The target was the major paralogous domain-containing protein from an unclassified Fibrobacter, possibly just one domain of it.

Target sequence: MKWLLCALLCATMFVACGDSDSEFISRPDGKISSSSVSPESSSREFGPCKTETEDNCEYGTVTDRGGKIYKTVKIGNLWWMAENLSNDVGLCFNDSAEYCAKYGALYTWASAKFDCPTDWRLPTKSEFENLIEMVGGDSVAITVLRSSTGWKDGENGTDAYGFSALPAGMRNVKRYHNVDTEYFSDNLTCFWSSTEFDDYYQNQAYFFYLDKGHAFVSEEYKPFYLSVRCVNDKI

Starting minibinder: DEDDYEEELEDILDDSDDDDDDEEALERLKDLAEEVASNPTMTLSAFRRFIAQMLDEALYHGMGNDEYDQLLDFLEEVYEEFEQ

Predicted complex (target, then binder):
């Protein structure tokens, strides 16, 4: 009984339709404040670093224990992997090495929890929320966090921060035998956070959803397969 | 070998479903994780897959919240020791 309900949560995740009820903490007076501080005024270290003609992002690398080298990028006060984790613990969609080469591997939450390179970790819920807010909010994040290539119909992002999100998709749980929906899409990407969703069943964790029209943090069933981007807060 | 460990994992959790005794299952799972970690042929990659599988299976079988959290904390400790 519980497992059938969990299998249906994936469809509700894509709609995010309830967030038009997002908190209406509008300014009571309705006046437009011209005194809003731009990201550049607040912190010179946290603005966009990449345009179509210049790339001034601060890059690095991290090596996993298997010897695979991943590009990293500094965004705000954190170093982020700029590629999806892709080791032999993860799942390649349809057992396809081509999928893993293109998009990286997909991980259950439990796998993701243990699979970051040494001294790296999953981002928290708050760290994904801070990423969205720092780049200018969800309506800006949909453009600046996505790769400038690889999205369907050429509807790419600008990759203005070097995060380079690819449409790696996600995958449902196969284990329930009555719902075996593999979902691979060139339209969306999802990333695990380390933060568990505190509910009665303890069977969900927070994740970051990103596509051409939506950027948000929500909860998902831990056995679902999502992408992993690890972070490091000490360089 | 990995097939034997996976069979024992399944047995522990199947027994727990029958007995509804998550505390006993937790202790058996901890013992299994230590046994697997002490196997000199176990690679880091295989151990990561096994402990992730253990957590995913415990969740699938509806392990109680307190026992699941204790299992998670325990596996983090074993993993840190194994990685060294």
């Amino acid at each position: 009984m519980k497992w059938l309900l969990c299998a249906l949560l994936c469809a509700t995740m894509f709609v995010a339709c309830g967030d038009s009820d997002s908190e209406f903490i509008s300014r009571p007076d309705g006046k437009i404040s011209s005194s809003s501080v731009s990201p550049e005024s607040s912190s010179r270290e946290f603005g966009p670093c990449k345009t179509e003609t210049e790339d001034n992002c601060e890059y690095g690398t991290v090596t996993d224990r298997g010897g695979k080298i991943y590009k990293t990028v500094k965004i705000g006060n954190l170093w982020w992997m700029a590629e999806n984790l892709s080791n032999d613990v993860g799942l390649c969609f349809n057992d396809s090495a081509e999928y893993c080469a293109k998009y990286g591997a997909l991980y259950t939450w439990a796998s993701a929890k243990f699979d970051c390179p040494t001294d790296w970790r999953l981002p928290t819920k708050s760290e994904f929320e801070n990423l969205i807010e720092m780049v200018g909010g969800d309506s800006v994040a949909i453009t600046v966090l996505r790769s400038s290539t690889g999205w369907k119909d050429g509807e790419n992002g600008t990759d203005a921060y070097g995060f380079s999100a690819l449409p790696a998709g996600m995958r449902n749980v196969k284990r329930y035998h009555n719902v075996d929906t593999e979902y691979f899409s060139d339209n969306l990407t999802c990333f695990w956070s380390s933060t568990e969703f505190d509910d009665y069943y303890q069977n969900q964790a927070y994740f970051f959803y990103l596509d051409k029209g939506h950027a948000f943090v929500s909860e998902e069933y831990k056995p679902f397969y999502l992408s992993v981007r690890c972070v490091n807060d000490k360089i | 070998d990995e097939d034997d460990y996976e069979e024992e994992l399944e047995d522990i959790l199947d027994d727990s479903d029958d007995d509804d005794d998550d505390e006993e299952a937790l202790e058996r799972l901890k013992d299994l994780a230590e046994e697997v970690a002490s196997n000199p042929t176990m690679t880091l990659s295989a151990f990561r897959r096994f402990i992730a599988q253990m957590l995913d299976e415990a969740l699938y079988h509806g392990m109680g919240n307190d026992e699941y959290d204790q299992l998670l904390d325990f596996l983090e400790e074993v993993y840190e020791e194994f990685e060294q």

All structures and effects on binding here came from prediction, so they are presumably sensible estimates, but none was measured.

The first mutant changed binder Leu59 to Lys and Asp69 to Leu, and scored far below the incumbent, the starting design. It could not be placed reliably on the target. Leu59, in helix 3, had rested against target Asn203, Lys222 and Pro223, so a lysine there may have been repelled by Lys222. Asp69, in helix 4, had sat near the like charge of target Glu196, but any gain from relieving that was invisible in this pairing.

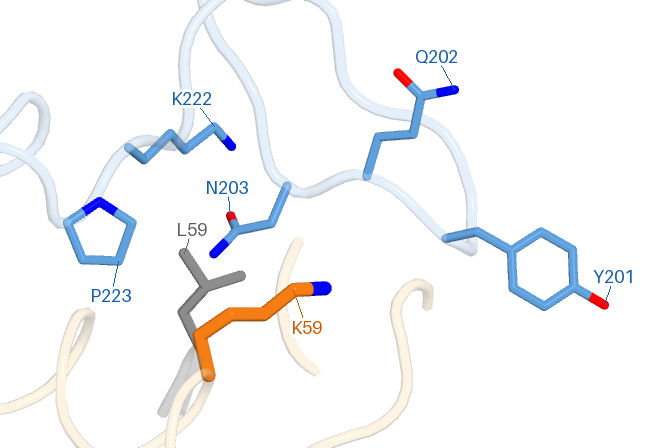
Leu59 to Lys near target Asn203, Lys222 and Pro223, with the old side chain gray, the new one orange and target residues blue. Throughout, dashed lines are the polar contacts of just the one model drawn; the text goes by what most predictions agree on, which may be fewer bonds.

Combining Ala52 to Leu, Glu57 to Asp and Asp69 to Gly gave a much poorer predicted binder, with no dependable pose. Ala52 had fitted against target Ala110 and Ser111, where leucine may have been too bulky. Shortening Glu57 put its salt bridge to target Arg175 at risk, and glycine tends to loosen a helix.

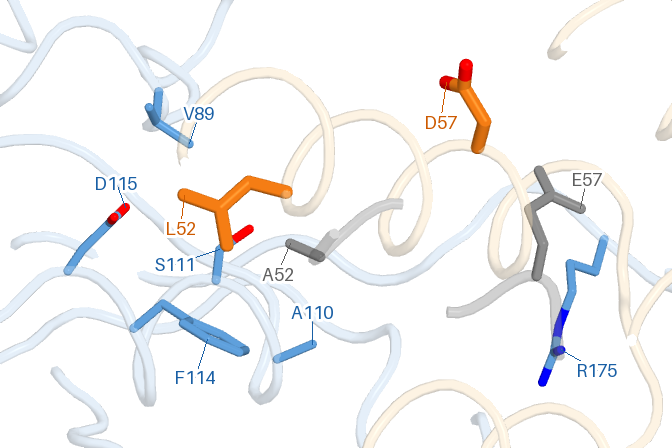
Ala52 to Leu and Glu57 to Asp, with target Ala110, Ser111 and Arg175.

For Glu76 to Asp with Glu83 to Asn, both in helix 4, the predicted effect was strongly negative. Asp76 kept the salt bridge to target Lys113 but lost the packing on target Phe114. Asn83 only grazed target Arg65, which glutamate had both leaned on and paired with. Reach seemed to matter, since preserving the charge at 76 had not preserved all its contacts.

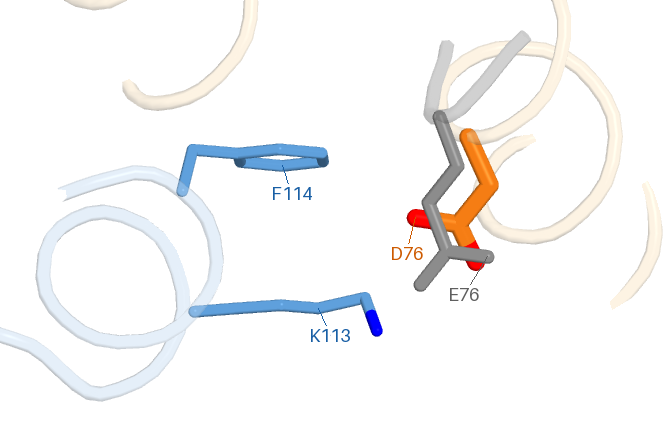
Glu76 to Asp beside target Lys113 and Phe114.

A mutant carrying Ile51 to Glu, Tyr60 to Met, Leu72 to Val and Glu76 to Leu was far inferior by the score. Its placement was uncertain. Ile51, Leu72 and Glu76 had all touched target Phe114, and Tyr60 had lain against target Arg175. Putting a charge beside the Phe114 ring while trimming its hydrophobic cover was a plausible cause.

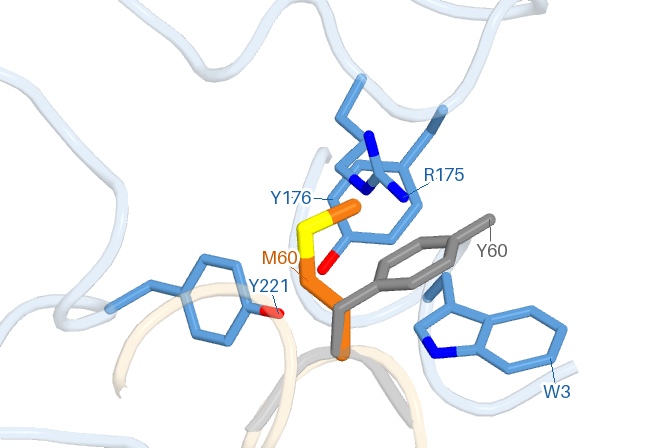
Tyr60 to Met, overlaid on the earlier pose, near target Arg175 and Tyr176.

Leu44 to Ala, Leu59 to Glu, Asp69 to Asn and Glu83 to Gln together scored well below the incumbent. Ala44 no longer reached target Arg65, and Gln83 held that arginine by a hydrogen bond instead of a salt bridge. Asn69 hardly met target Glu196. Glu59 kept only Asn203 of leucine's three target partners, so even a charge complementary to Lys222 did not engage it. Binder Asp56 also lost its packing on target Thr108, and Glu57 its bridge to target Arg175.

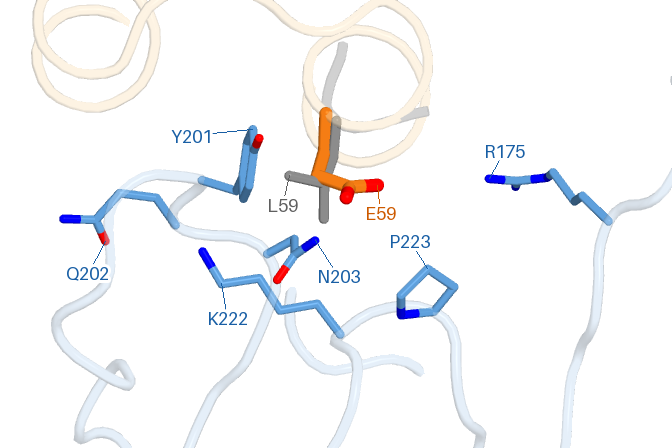
Leu59 to Glu, with target Asn203, Lys222 and Pro223.

The predicted effect of Asp56 to Ile, Leu59 to His, Glu76 to His and Glu83 to Asp was heavily negative. No trustworthy complex emerged. Asp56 had hydrogen-bonded to target Thr108, which an isoleucine side chain cannot do, and His76 gave up the negative charge that had faced target Lys113. The other two edits disturbed contacts at opposite ends of the site, so blame could not be divided.

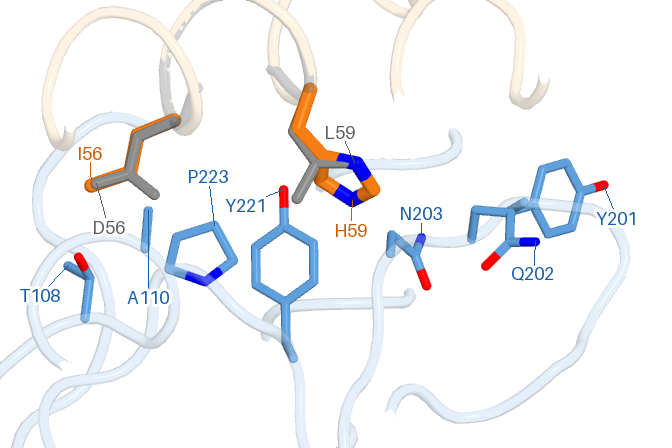
Leu59 to His and Asp56 to Ile, overlaid on the earlier pose, near target Thr108, Asn203 and Pro223.

With Asp56 to Thr, Glu57 to Gln and Tyr60 to Asp, the design was a far poorer predicted binder. The docking was unresolved. Both of the binder's contacts with target Arg175, the Glu57 salt bridge and the Tyr60 ring, had been edited along with the partner of target Thr108. The new acid at 60 evidently did not compensate.

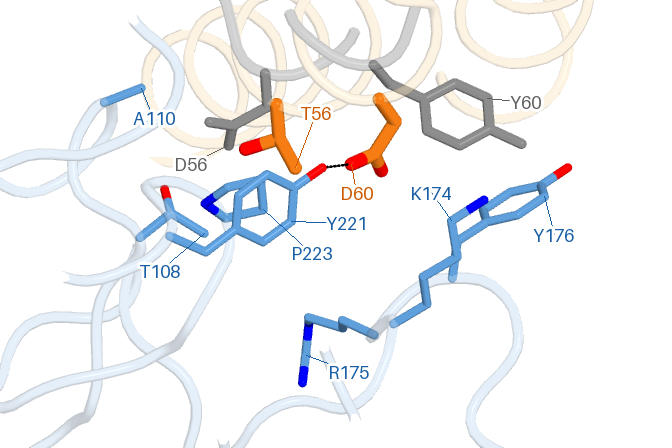
Tyr60 to Asp and Asp56 to Thr, with target Thr108 and Arg175.

Next came Arg49 to His, Asp56 to Glu, Leu59 to Pro and Asp69 to Gln, a set greatly inferior by the score. It yielded no credible pose. Arg49 had paired with target Asp88 and packed on target Val89, and histidine is shorter and mostly neutral. Proline could also have distorted helix 3, obscuring any effect of the milder edits.

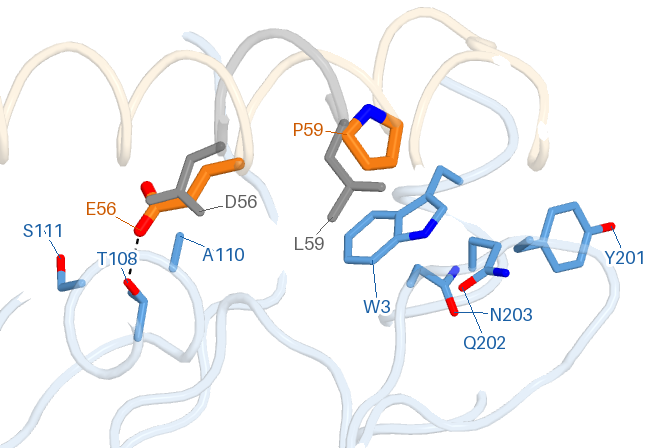
Asp56 to Glu and Leu59 to Pro near target Thr108, Ala110 and Asn203.

Arg49 to Phe, Tyr60 to Phe and Tyr79 to Arg produced a mutant that scored clearly below the incumbent. Phe49 made no lasting contact, forfeiting the bridge to target Asp88. Arg79 still lay on target Phe114 but lacked tyrosine's hydrogen bond to its backbone. Phe60 retained target Arg175 and added Tyr176 and Pro223, so the lost polar links looked the likelier explanation.

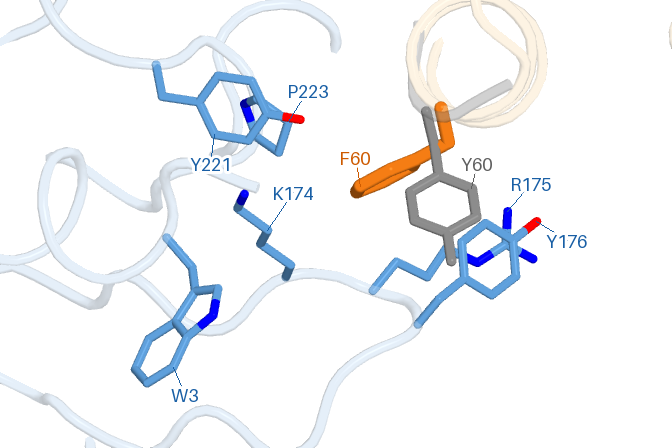
Tyr60 to Phe among target Arg175, Tyr176 and Pro223.

Asp56 to Gln, Leu59 to Pro and Glu83 to Leu had a large negative predicted effect. The binder's position was again in doubt. Proline removes a backbone hydrogen-bond donor from the helix, while the other edits neutralized the acids that had met target Thr108 and Arg65. Any of these could have contributed.

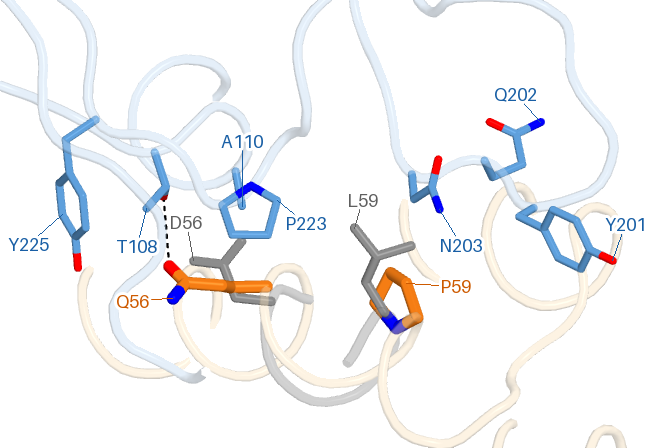
Leu59 to Pro and Asp56 to Gln, with target Thr108, Asn203 and Pro223.

The mutant with Arg49 to Trp, Asp56 to Val, Tyr68 to Val and Glu83 to Trp fell far below the incumbent's score. No binding mode stood out. Hydrophobic side chains had replaced the charged partners of target Asp88, Thr108 and Arg65, probably a poor trade on such polar ground. Tyr68 had only brushed target Trp109, Glu196 and Lys222.

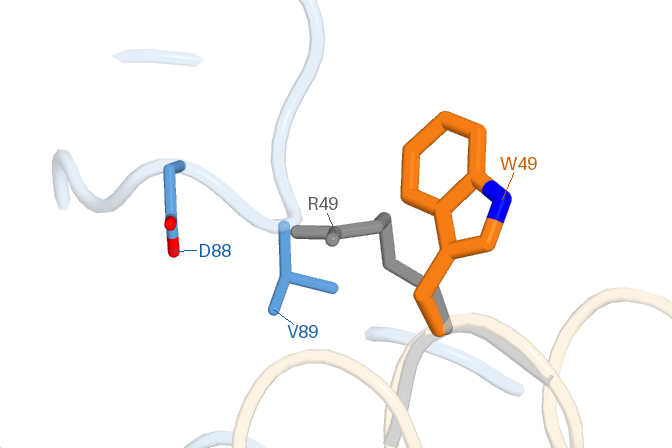
Arg49 to Trp, overlaid on the earlier pose, beside target Asp88 and Val89.

Pairing Leu55 to Phe with Leu72 to Gln made a much poorer predicted binder. The complex was too uncertain to read contacts from. Leu55 had covered target Ala110 and Phe114, and Leu72 target Trp109 and Phe114. A larger ring may have crowded this hydrophobic patch, and a polar amide may have suited it badly.

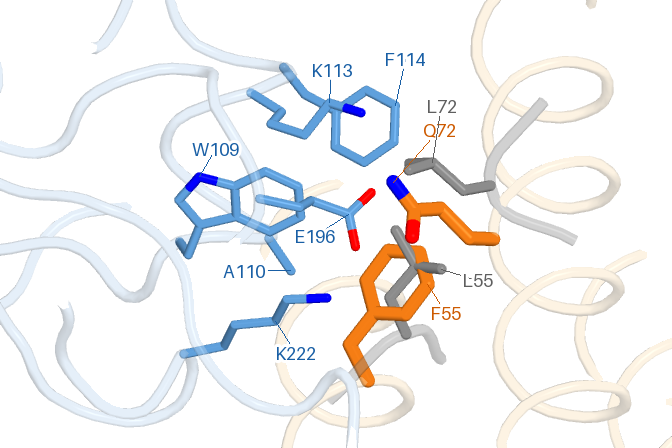
Leu72 to Gln and Leu55 to Phe around target Trp109, Ala110 and Phe114.

Arg48 to Lys plus Ala52 to Leu was markedly inferior by the score, and no firm pose was found. Arg48 had spanned target Val89 and Phe114 while bridging to target Asp115. Lysine keeps the charge but lacks the broad, flat guanidinium group. Leu52 had now appeared in two heavy losses, consistent with crowding, though it was never tested alone.

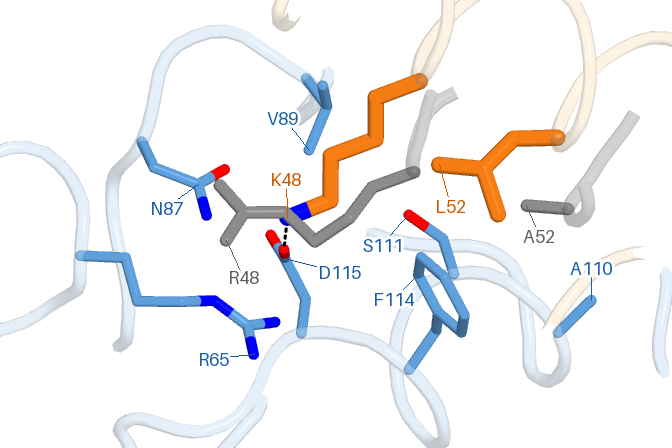
Arg48 to Lys and Ala52 to Leu, with target Val89, Ala110, Phe114 and Asp115.

The predicted effect was sharply negative for Ser45 to Asn with Glu76 to Phe. The mutant lacked a convincing placement. Ser45 had hydrogen-bonded to target Asp88, perhaps at a distance that suited a short side chain. Phe76 offered a ring to target Phe114 but could not form a salt bridge with target Lys113.

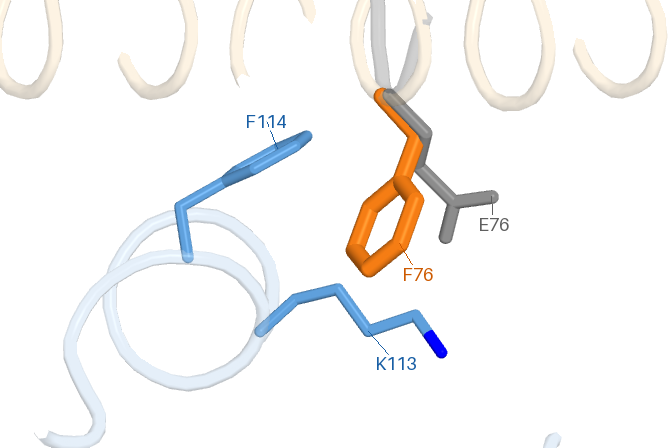
Glu76 to Phe, overlaid on the earlier pose, near target Lys113 and Phe114.

Glu57 to Val, Leu75 to Gln and Glu76 to Gln jointly scored far below the incumbent. The salt bridges to target Arg175 and Lys113 both disappeared, although Gln76 stayed on target Phe114. Gln75, where leucine had scarcely made contact, packed on Phe114 and hydrogen-bonded to the target's Ala110 backbone. Binder Arg48 gained a bond to the Phe114 backbone, but Ile51 and Leu55 came off that residue. The new hydrogen bonds apparently did not repay the lost packing and charge pairs.

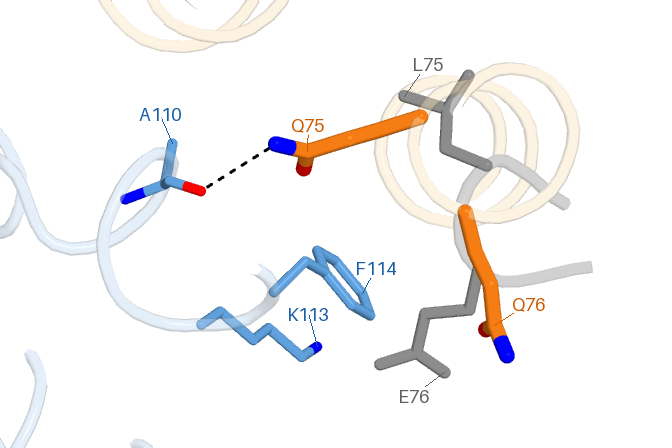
Glu76 to Gln and Leu75 to Gln, with target Ala110, Lys113 and Phe114.

Tyr60 to Val with binder Asn65 to Ser scored above the incumbent and replaced it. Val60 left target Arg175 to pack on Tyr176 and Pro223, its backbone hydrogen-bonding to Tyr176. Ser65 gave up a bond to the target's Tyr200 backbone and lay against Tyr201 and Gln202. Binder Tyr68 now packed on target Lys222, and Leu72 and Glu76 on target Lys113, while Glu83 stopped packing on target Arg65. The smaller side chains may have let helix 4 settle more closely, but neither edit was isolated.

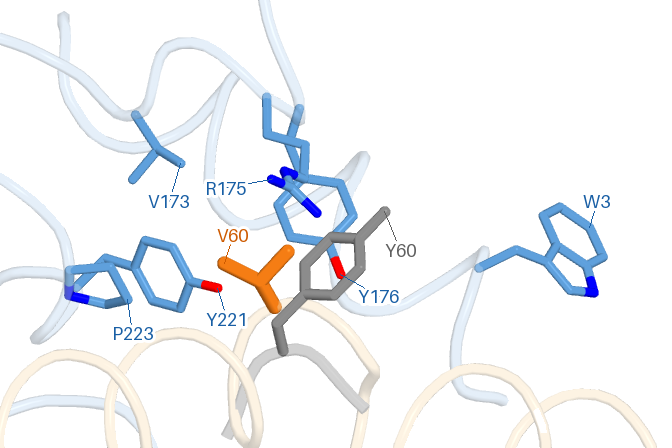
Tyr60 to Val among target Arg175, Tyr176 and Pro223.

On that background, Asp18 to Asn, Asp69 to Glu and Phe82 to His gave a better predicted binder, which became the incumbent. Positions 18 and 82 had no persistent target contact before or after. The longer Glu69 remained near target Glu196 but also packed on target Gln202 and formed a salt bridge with target Lys222. That extra reach was the most visible explanation, although indirect effects of the other two edits could not be excluded.

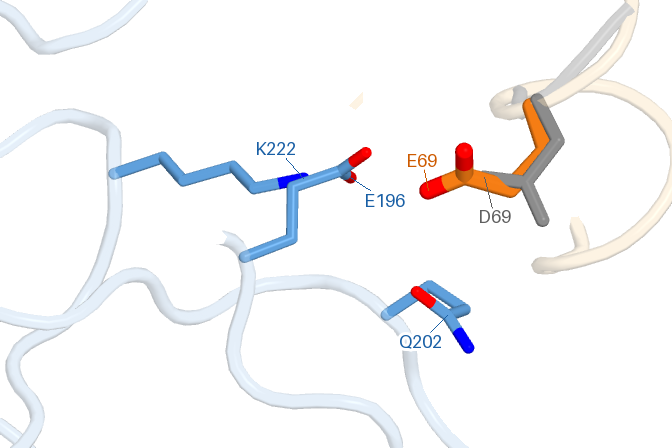
Asp69 to Glu, with target Glu196, Gln202 and Lys222.

Adding Asn39 to Ala, Leu59 to Val, Val60 to Tyr and Tyr68 to Phe made a design superior by the score, and all four edits were kept. The pose shifted. Val59 packed on target Ala110 and Lys222, while Phe68 moved from Lys222 onto target Trp109 and Ala110, a sensible setting for a ring without a hydroxyl. Val60 had held no stable contact in the incumbent, and the restored tyrosine returned to target Arg175. Ala39, in a loop, stayed clear of the target.

Elsewhere, binder Ser65 gained a hydrogen bond to target Glu196, and Glu69 a bridge to target Lys113. Binder Arg48 traded its bridge with target Asp115 for a bond to the target's Arg65 backbone, and Arg49 left target Val89. Better hydrophobic packing around Ala110 may have helped, but the credit belonged to the set.

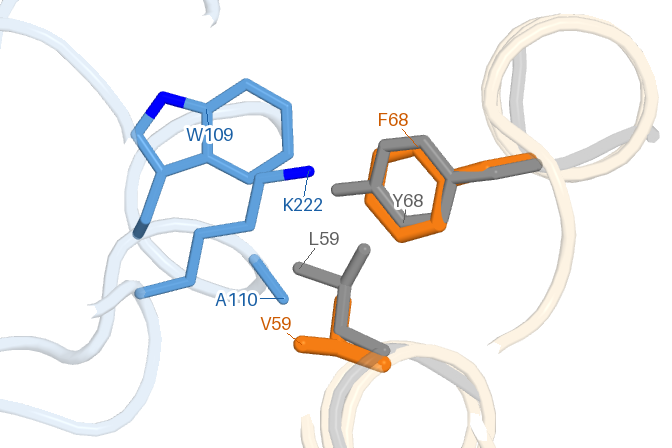
Leu59 to Val and Tyr68 to Phe, with the old binder overlaid on the new pose, near target Trp109, Ala110 and Lys222.

That mutant was the best overall, scoring far above the start with a confidently predicted interface. It carried Asp18 to Asn, Asn39 to Ala, Leu59 to Val, Asn65 to Ser, Tyr68 to Phe, Asp69 to Glu and Phe82 to His.

Final sequence: DEDDYEEELEDILDDSDNDDDDEEALERLKDLAEEVASAPTMTLSAFRRFIAQMLDEAVYHGMGSDEFEQLLDFLEEVYEEHEQ

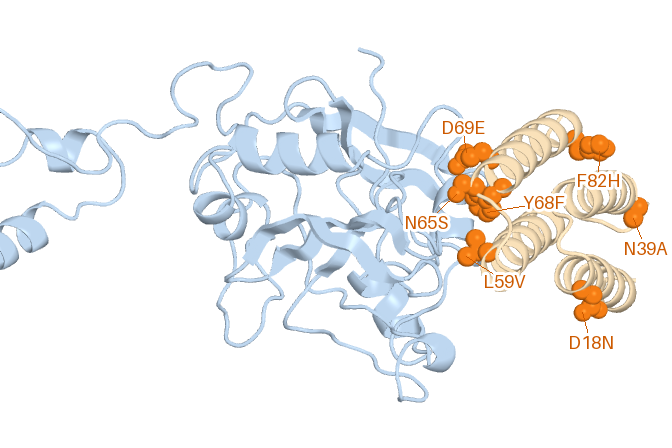
The whole final complex, with the target pale blue, the binder pale orange and side chains that differ from the start as orange spheres.

Overall, the predictions favored hydrophobic cover for the target's Trp109, Ala110 and Phe114. Binder helices 3 and 4 supplied it through Ile51, Leu55 and Leu72, a compact aliphatic residue at 59, and aromatic rings at 68 and 79. Around that core they favored polar partners of suitable length: binder Ser45 and Arg49 for target Asp88, Arg48 against target Arg65 and Phe114, Asp56 for target Thr108, and Ser65 for target Glu196 and Gln202. Glutamate suited 69, where it reached a target lysine, and 76, where it lay on Phe114. Position 60 was more flexible, with both valine and tyrosine appearing in improved designs.

The predictions disfavored mutants with charge or proline at 59, added bulk at 52 or 55, polar residues at 51 or 72, or replacements for Arg49, Asp56 or Glu76. Every edit came in company, so these were warnings about combinations more than verdicts on single residues.